# Tuning a minibinder against a SIMPL domain protein

A protein surface made mostly of β-strands, with aromatic, polar and charged side chains mixed together, poses an awkward chemical problem. A binder has to cover the greasy parts while making up for the hydrogen bonds to water that it breaks along the way. That was the problem at this site on a SIMPL domain-containing protein from Nocardioides, whose sequence here may be just one domain of it.

Target sequence: MAETVITVQGSYDSFHPAERATVTVTVGFEGPERAPVVAATTQGTAALVAGIAARHDPAQGPVTWHATDRIQVWSHRPFNNKGEQLPLVHHAQTTTRAKFRDFDDLAVWVERAAVHAGVRVDGLEWALTEQTKQDTVAAVRARAVEEARRKAQAYAEALGLGALHCVAIADPGMLGDQTQASGQGTAMFARAAKADTGGSGLAFTPEDIAVSATVDARFVAS

Starting minibinder, 87 residues: MRPINPEAQRIYNLIQRLVERLYEERSFSGDGAPDFLFRSEDESLYLRIRRNKKDPDVLEVEAILRNENGEPNRYFEFLHVVEEDEQ

Co-folded model of the target and the binder:
């Protein structure tokens, strides 16, 4: 009676169209006097945020969420090529993030926002909703288990062994005494798609988002 | 007055990241004496970080950068709020 233990790791990735895009926008100014610089940055930020707020409705609007960070204010003192101090330059900026569900409206909004003085679009992040993540993870985990079983079956067949019985299944690293890093979690990555300039306007090409699962499994074959 | 210079923003962001890393790697005392002084080996960067007396979650930051001729080229001053990142 020969009993062979087969321990494998199964994994599965699926790719899904993005459902949300978070744009990051900076409003910033600099100049010789702090108060006017802060005022211009505050006024520009208020105008930007008003446009976002008009689109904001978590249930039905093209913007589901937005936030504006605290204004950052700093100064720097340049020196000329003779090492002499020049007058201070004051800087202020804000960063605003807005999450869009409507990507056509995002493209229109970004194009209009970018023409205003002091406004810069810094980046774009693609994501799935939490509902889609949850609905997908169960299916992806099931496929990861199937992959583990398929792999163990192939090993057993190559060794000329018989029936395969699963005796343990676990999150990655949990079949032994070792400290584990949880690999059961899904890594959700959106590759940033930067706004492209075109003759007829801006176009965004969302990147697919990976939903992944990994399992460790132990089988016995005879 | 003009839109912020992207190079100035980039340098500020680099200094801010350096301050954050130094804060995580070192302890800072309160009370108004300089808590941390850093000078690079080539003396191109001088950095002073100290806790704000009224709010220990705020760091006062001062930085001097020197050009290739050894002359002070930029001086920065700002307040850095110490908060945990979501990432």
């Amino acid at each position: 009676m020969a009993e062979t233990v087969i321990t494998v790791q199964g994994s599965y990735d699926s790719f899904h169209p993005a459902e949300r895009a978070t744009v990051t926008v900076t409003v910033g100014f600099e100049g010789p006097e702090r108060a006017p610089v802060v005022a211009a940055t505050t006024q520009g930020t208020a105008a930007l945020v008003a446009g976002i707020a008009a689109r904001h409705d978590p249930a039905q609007g093209p913007v589901t969420w937005h936030a504006t960070d605290r204004i950052q204010v700093w100064s720097h003192r340049p020196f000329n090529n003779k090492g002499e101090q020049l007058p201070l330059v004051h800087h202020a900026q804000t960063t605003t993030r807005a999450k869009f569900r409507d990507f056509d409206d995002l493209a229109v909004w970004v194009e209009r926002a970018a023409v205003h003085a002091g406004v810069r679009v810094d980046g774009l992040e693609w994501a799935l909703t939490e509902q889609t993540k949850q609905d997908t993870v169960a299916a992806v985990r099931a496929r990861a288990v199937e992959e583990a079983r398929r792999k163990a079956q192939a090993y057993a067949e190559a060794l000329g062994l018989g029936a395969l019985h699963c005796v343990a299944i676990a999150d990655p690293g949990m079949l032994g005494d070792q400290t584990q890093a949880s690999g059961q979690g899904t890594a959700m990555f959106a590759r940033a798609a930067k706004a492209d300039t075109g003759g007829s306007g801006l176009a965004f090409t969302p990147e697919d988002i990976a939903v992944s699962a990994t399992v460790d499994a132990r089988f016995v074959a005879s | 007055m003009r839109p912020i210079n992207p190079e100035a923003q980039r340098i500020y962001n680099l200094i801010q990241r350096l301050v954050e890393r130094l804060y995580e790697e070192r302890s800072f005392s309160g009370d108004g004496a300089p808590d941390f002084l850093f000078r690079s080996e080539d003396e191109s960067l001088y950095l002073r970080i100290r806790r704000n007396k009224k709010d220990p979650d705020v760091l006062e930051v001062e930085a001097i950068l020197r050009n290739e001729n050894g002359e002070p080229n930029r001086y920065f001053e700002f307040l850095h709020v110490v908060e945990e990142d979501e990432q």

Nobody measured binding: every structure and outcome here came from a structure prediction model. The starting binder had no reliable placement on the target. At each step, a script made a pair of swaps in the best design so far, and all swap positions refer to the binder.

## The binder's fourth strand and first helix

Step 1 made Y to G at position 75 and F to W at position 78, both in the fourth strand. Computationally, this binder compared unfavorably with the starting design. Glycine tends to destabilize strands and tryptophan needs extra room, but with neither version convincingly docked, contacts could not explain the result.

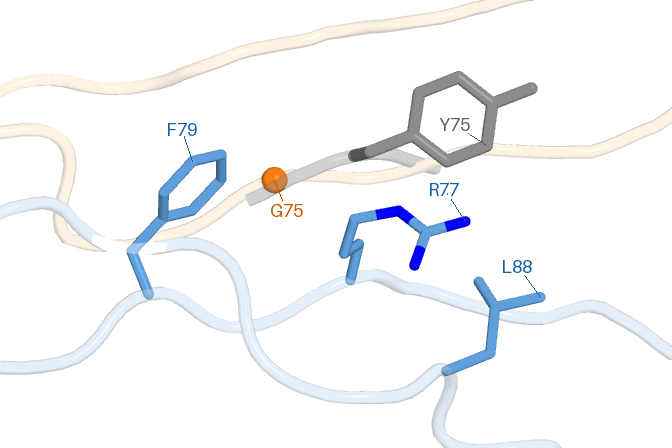
Y to G at position 75 with target R77, F79 and L88; close-ups show the old side chain in gray, the new one in orange and target residues in blue. Here and below, any dashes link polar atoms that lie close in one sampled model; only those that persist from model to model count as bonds in the text.

Step 2 went back to the start and made Y to L at position 12, in the first helix, and F to L at position 76, in the fourth strand. Predicted binding was weaker. Both swaps traded a flat ring for a smaller, branched side chain, and the binder's position stayed uncertain.

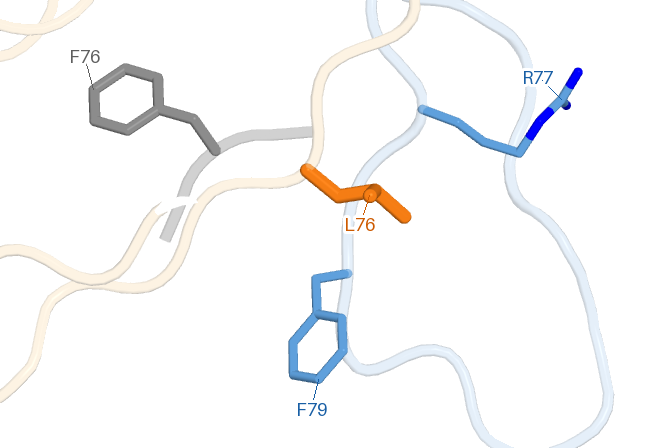
F to L at position 76 with target R77 and F79, the old binder overlaid on the new pose.

In step 3, with E to D at loop position 71 and F to R at position 76 introduced, the modelled affinity fell. One swap shortened an acid and the other put a positive charge in place of a hydrophobic ring. There was no trustworthy interface against which to judge either.

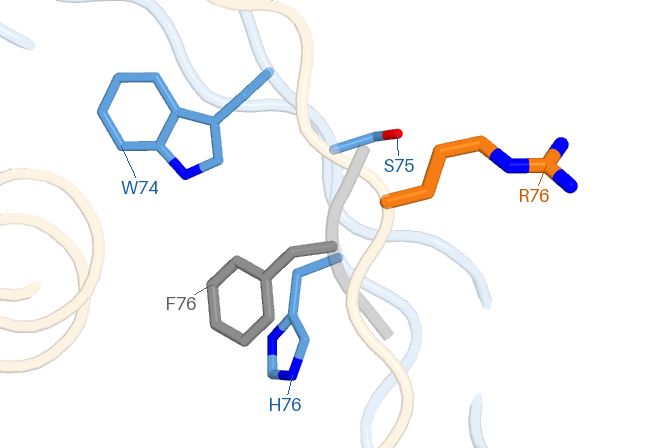
F to R at position 76 with target W74, S75 and H76.

Step 4 combined I to T at position 4, in the N-terminal loop, with F to M at position 76. If I had to sum up the prediction in a word, it'd be worse. Threonine kept isoleucine's branching and added a hydroxyl, while methionine replaced a rigid ring with a flexible chain. The docking remained unresolved.

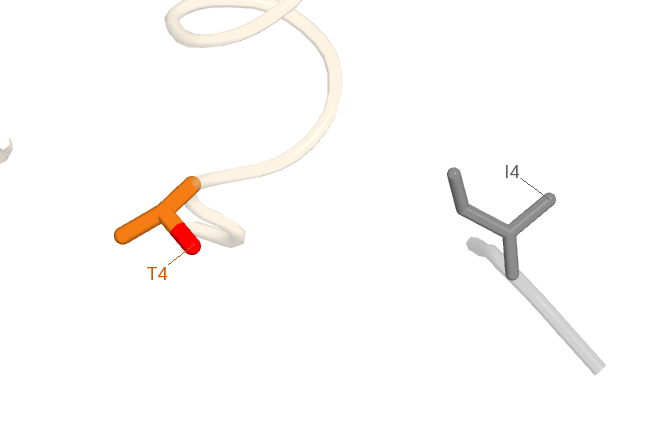
I to T at position 4, the old binder overlaid on the new pose, with no target residue close enough to draw.

Step 5 changed the first helix, with Q to D at position 9 and N to L at position 13. The computed binding was less favorable than the start's. Aspartate is a poor helix former and leucine's side chain cannot hydrogen bond, though without a settled pose I couldn't tell whether either mattered.

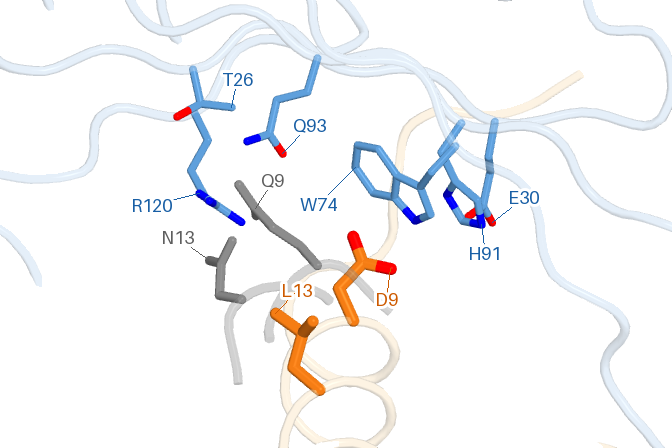
Q to D at position 9 and N to L at position 13 with target T26, E30, W74, H91, Q93 and R120.

After step 6, N to S at loop position 5 and Y to M at position 12, binding was expected to be weaker. The loop kept a small polar residue, while the helix lost a ring and its hydroxyl. No dependable contacts emerged to account for the drop.

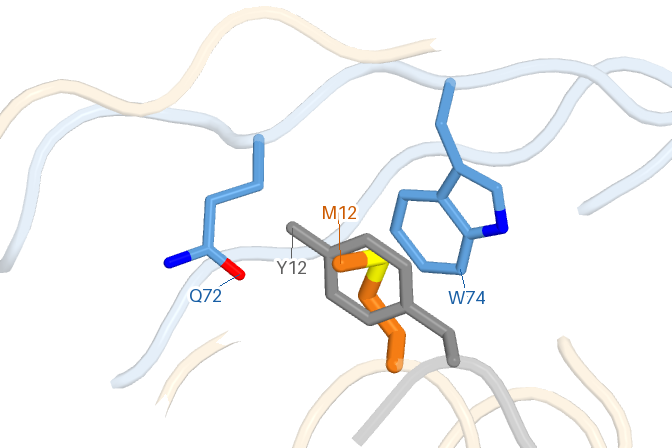
Y to M at position 12 with target Q72 and W74.

Step 7 introduced F to E at position 76 and F to K at position 78, and predicted affinity declined. Residues two apart on a strand generally point the same way, so this probably turned an aromatic patch into a charged one. Where that patch faced remained unclear.

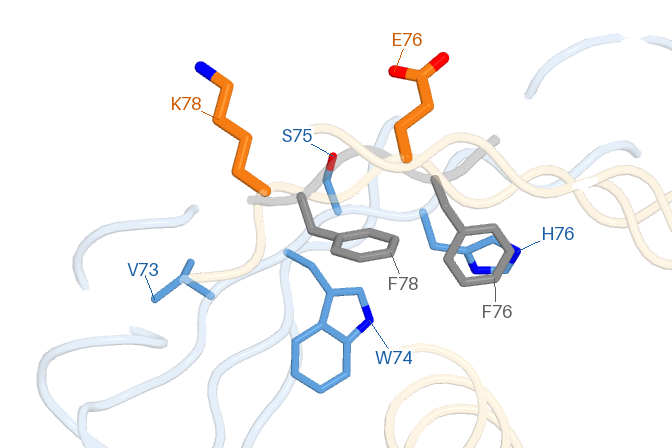
F to E at position 76 and F to K at position 78 with target V73, W74, S75 and H76.

For step 8, Y to L at position 75 and F to Y at position 78, the model's one-word verdict was worse. These swaps were milder than those made at the same positions in step 1, but they also left the binder without a credible placement.

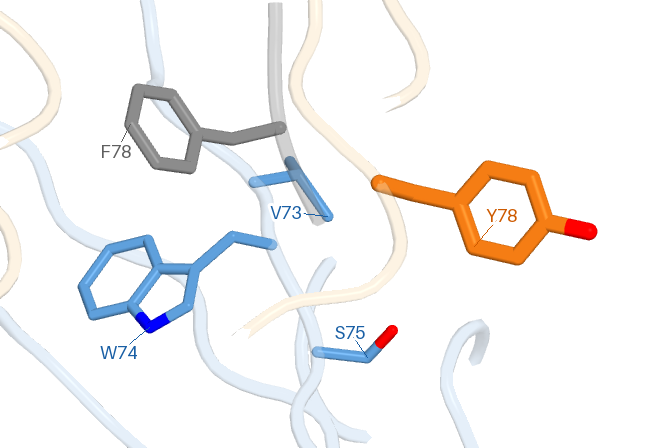
F to Y at position 78 with target V73, W74 and S75.

## The N-terminus, the helix and the ends of the strand

Step 9 made M to Y at position 1 and P to D at position 3. In the calculation, this binder bound less well than the start, still the best design so far. Removing proline could have loosened the N-terminal loop, but no firm structure of the complex was available to support that guess.

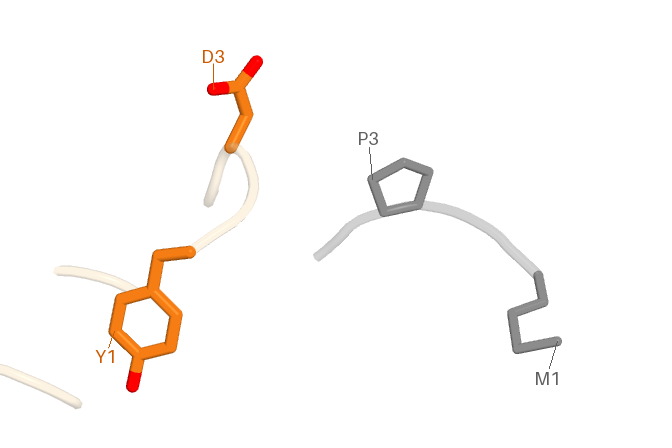
M to Y at position 1 and P to D at position 3, the old binder overlaid on the new pose, with no target residue within drawing range.

Step 10 paired Y to L at position 12 with N to W at position 73, at the beginning of the fourth strand. Modelled binding was weaker. Even with a large hydrophobic ring added, the binder found no well-defined seat on the target.

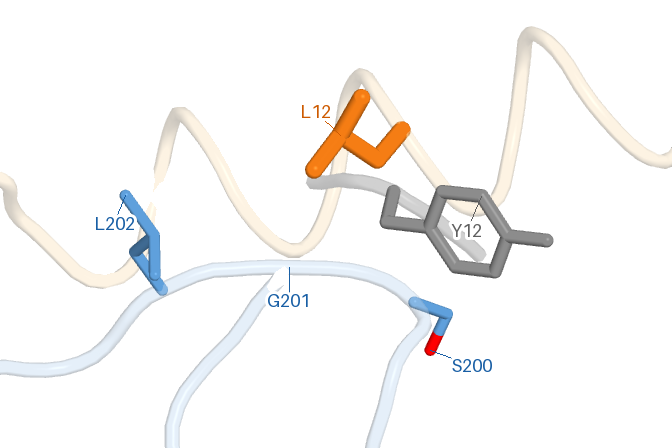
Y to L at position 12 with target S200, G201 and L202, the old binder overlaid on the new pose.

With R to V at position 2 and N to M at position 5 in step 11, the computed affinity went down. The N-terminal loop lost a positive charge and became greasier, and the pose was again too doubtful to interpret.

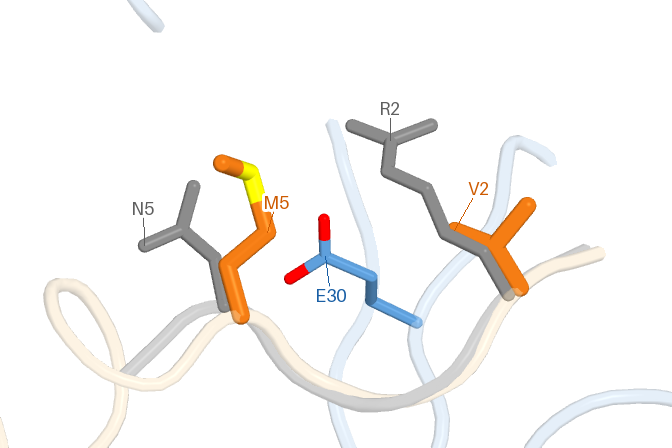
R to V at position 2 and N to M at position 5 with target E30.

Step 12 made P to F at position 3 and E to R at position 71. In a word, the prediction was worse. An added ring in one loop and a reversed charge in another produced no contacts that could be trusted.

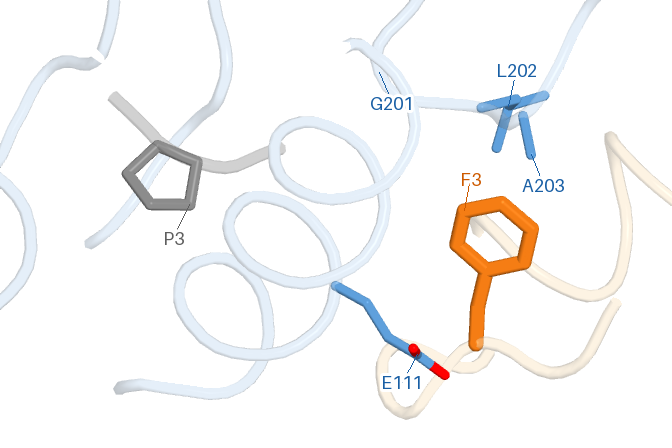
P to F at position 3 with target E111, G201, L202 and A203, the old binder overlaid on the new pose.

Step 13 made Q to Y at position 9 and Y to Q at position 12. Computationally, the result compared poorly with the start. The ring and the amide traded places across about one helical turn, and the binding mode was still undetermined.

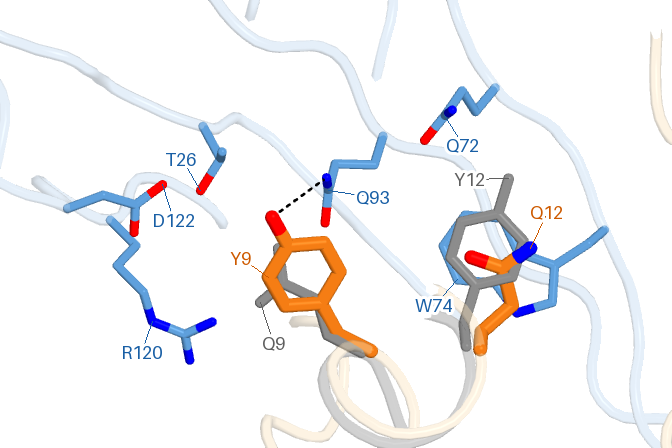
Q to Y at position 9 and Y to Q at position 12 with target T26, Q72, W74, Q93, R120 and D122.

Step 14 made R to Y at position 74 and V to I at position 81, both in the fourth strand. Predicted binding was far stronger, and this became the best design so far. Where there had been no reliable contacts, binder Y74 now rested against target P78, and binder I81 touched target R70.

Aromatic rings sit well against proline, and isoleucine reaches a little farther than valine, perhaps enough to meet the hydrocarbon part of an arginine. Losing a positive charge may also have helped near a target strand that carried R77. The swaps arrived together, so neither could take the credit alone.

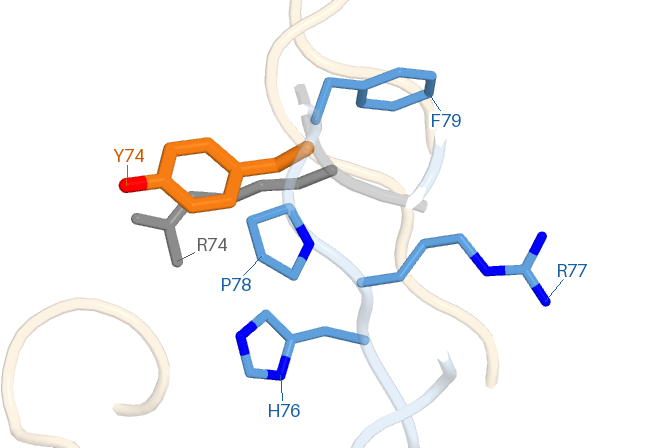
R to Y at position 74 with target H76, R77, P78 and F79.

## The N-terminal loop and the target's sheet

Step 15 built on that design with R to K at position 2 and N to L at position 73. The modelled affinity rose, and both swaps were carried forward.

Like the arginine before it, binder K2 lay against target E30, formed a salt bridge with it and shared a backbone hydrogen bond. Binder L73 likewise kept the asparagine's backbone hydrogen bond to target F79. The new contact was elsewhere, a hydrogen bond from binder N13 to target Q93. The binder may have settled a little differently, but contacts at the swapped positions did not explain the gain.

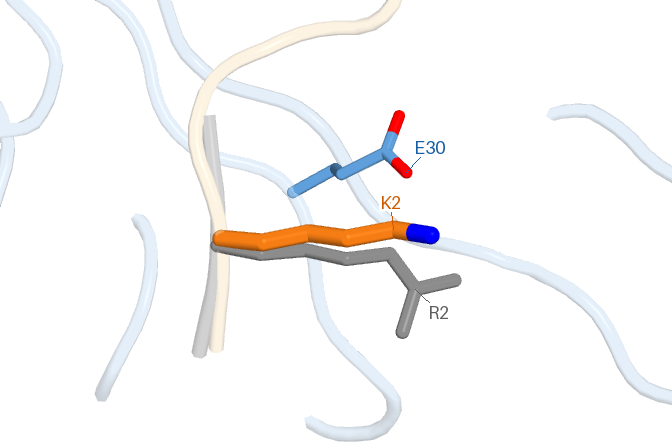
R to K at position 2 with target E30.

Step 16 added I to T at position 4 and A to I at position 8, in the first helix. Summed up in a word, the prediction was better, and this became the best design so far.

Binder I4 had touched target G28, F29, W74, H91 and Q93. Of those side-by-side contacts, T4 retained W74 and H91, and it also kept the backbone hydrogen bond to G28. It gained hydrogen bonds to target H91 and the backbone of target F29, suggesting that a small, branched, polar residue suited this partly polar spot. Binder I8 met target W74 and H76 as alanine had, presumably covering more of their rings, and binder P3 picked up contact with target A117.

The same threonine swap had been part of the predicted loss in step 4, with a different partner and an unsettled pose. Any benefit therefore seemed to depend on context, and here it could not be separated from that of I8.

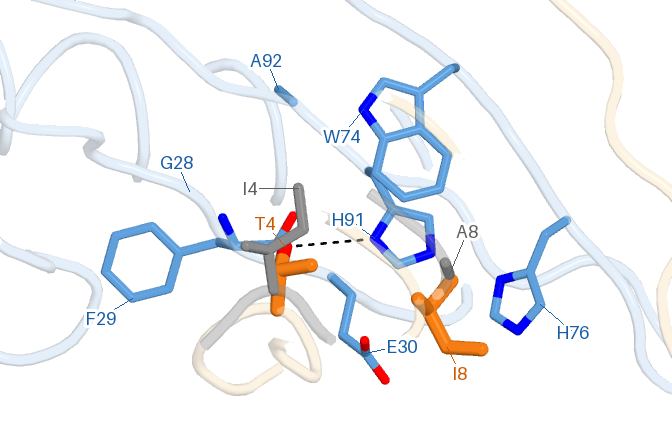
I to T at position 4 and A to I at position 8 with target G28, F29, E30, W74, H76, H91 and A92.

Step 17 made T to S at position 4 and E to L at position 77, in the fourth strand. The computed binding compared unfavorably with the best design so far, so neither swap was kept.

Binder S4 still hydrogen bonded to the backbones of target G28 and F29 and now nestled against both, but it lost contact with target W74 and H91, including the H91 hydrogen bond. Threonine's methyl group may have filled space and oriented the hydroxyl. Binder L77 kept the backbone hydrogen bond to target S75 but, despite being greasier than glutamate, no longer touched target L88. Binder Y75 lost L88 too. A new hydrogen bond from binder Q16 to target Q72 apparently did not compensate.

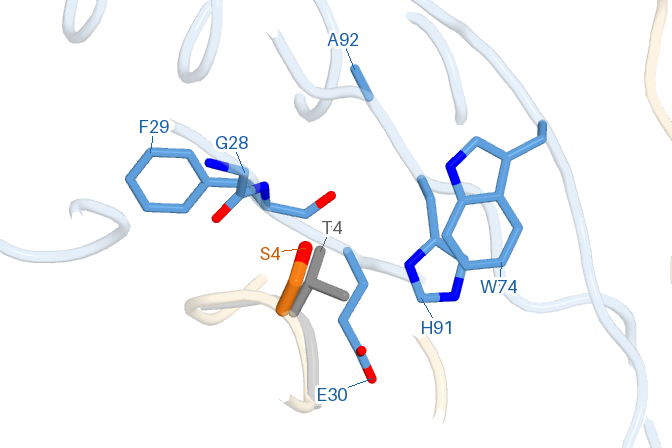
T to S at position 4 with target G28, F29, E30, W74, H91 and A92.

Step 18 returned to the step 16 design and made N to E at position 13 and F to M at position 76. Binding was predicted to be far weaker, and both swaps were dropped.

Binder E13 preserved the hydrogen bond to target Q93. Binder F76 had lain against both target W74 and H76, whereas M76 reached only H76. Binder T4 also lost its contacts with target W74 and H91, including the H91 hydrogen bond. My inference was that the phenyl ring had supported a cluster around target W74, although the new charge at position 13 could also have contributed.

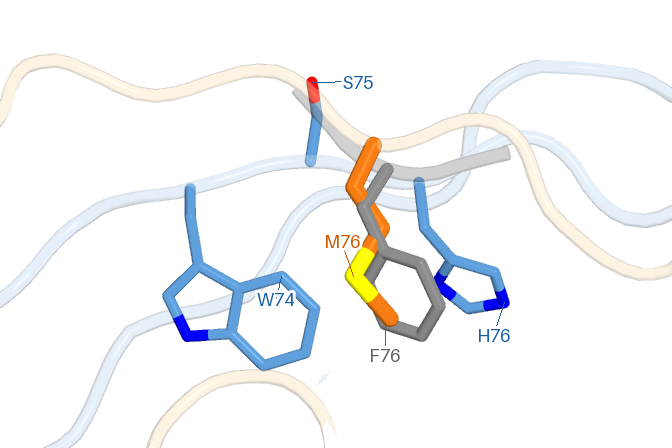
F to M at position 76 with target W74, S75 and H76.

## The interface as a whole

The best design overall came from step 16. It carried K2, T4, I8, L73, Y74 and I81, had a confidently modelled interface, and was predicted to bind far better than the start.

Final sequence: MKPTNPEIQRIYNLIQRLVERLYEERSFSGDGAPDFLFRSEDESLYLRIRRNKKDPDVLEVEAILRNENGEPLYYFEFLHIVEEDEQ

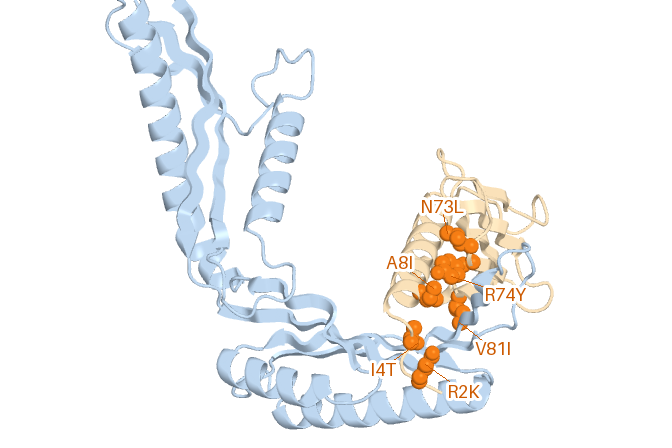
The whole final complex, with the target in pale blue, the binder in pale orange and side chains that differ from the start as orange spheres.

The predictions favored a binder that paired with the target's backbone in two places. In the fourth strand, binder L73, Y75 and E77 hydrogen bonded to target F79, R77 and S75, respectively. In the N-terminal loop, binder K2 and T4 did the same with target E30 and G28.

Between these, the models favored covering target W74, which was touched by binder T4, I8, Y12, F76 and F78. That suggested a small branched residue with a hydroxyl at position 4, a larger hydrophobe at 8 and rings at 12, 76 and 78. Toward the edges, the favored design placed binder Y74 on target P78, Y75 against R77, F79 and L88, I81 on R70, and M1 in the hydrophobic patch of F29, P36, V37 and A40. Polar binder side chains supplied further hydrogen bonds: Q9 to target R120, Y12 to Q72 and N13 to Q93. Either lysine or arginine at position 2 could pair with target E30, although the salt bridge was absent from the final model.

The predictions argued against giving up the ring at position 76, since leucine, methionine, arginine and glutamate there all appeared in poorer designs. They also disfavored serine at 4 together with leucine at 77, and glutamate at 13 together with methionine at 76. Every swap came with a partner, and those at 12, 75 and 78 were tried only without a reliable pose, so these were tentative preferences. On the modelled evidence, I would preserve the backbone pairing and keep target W74 well covered.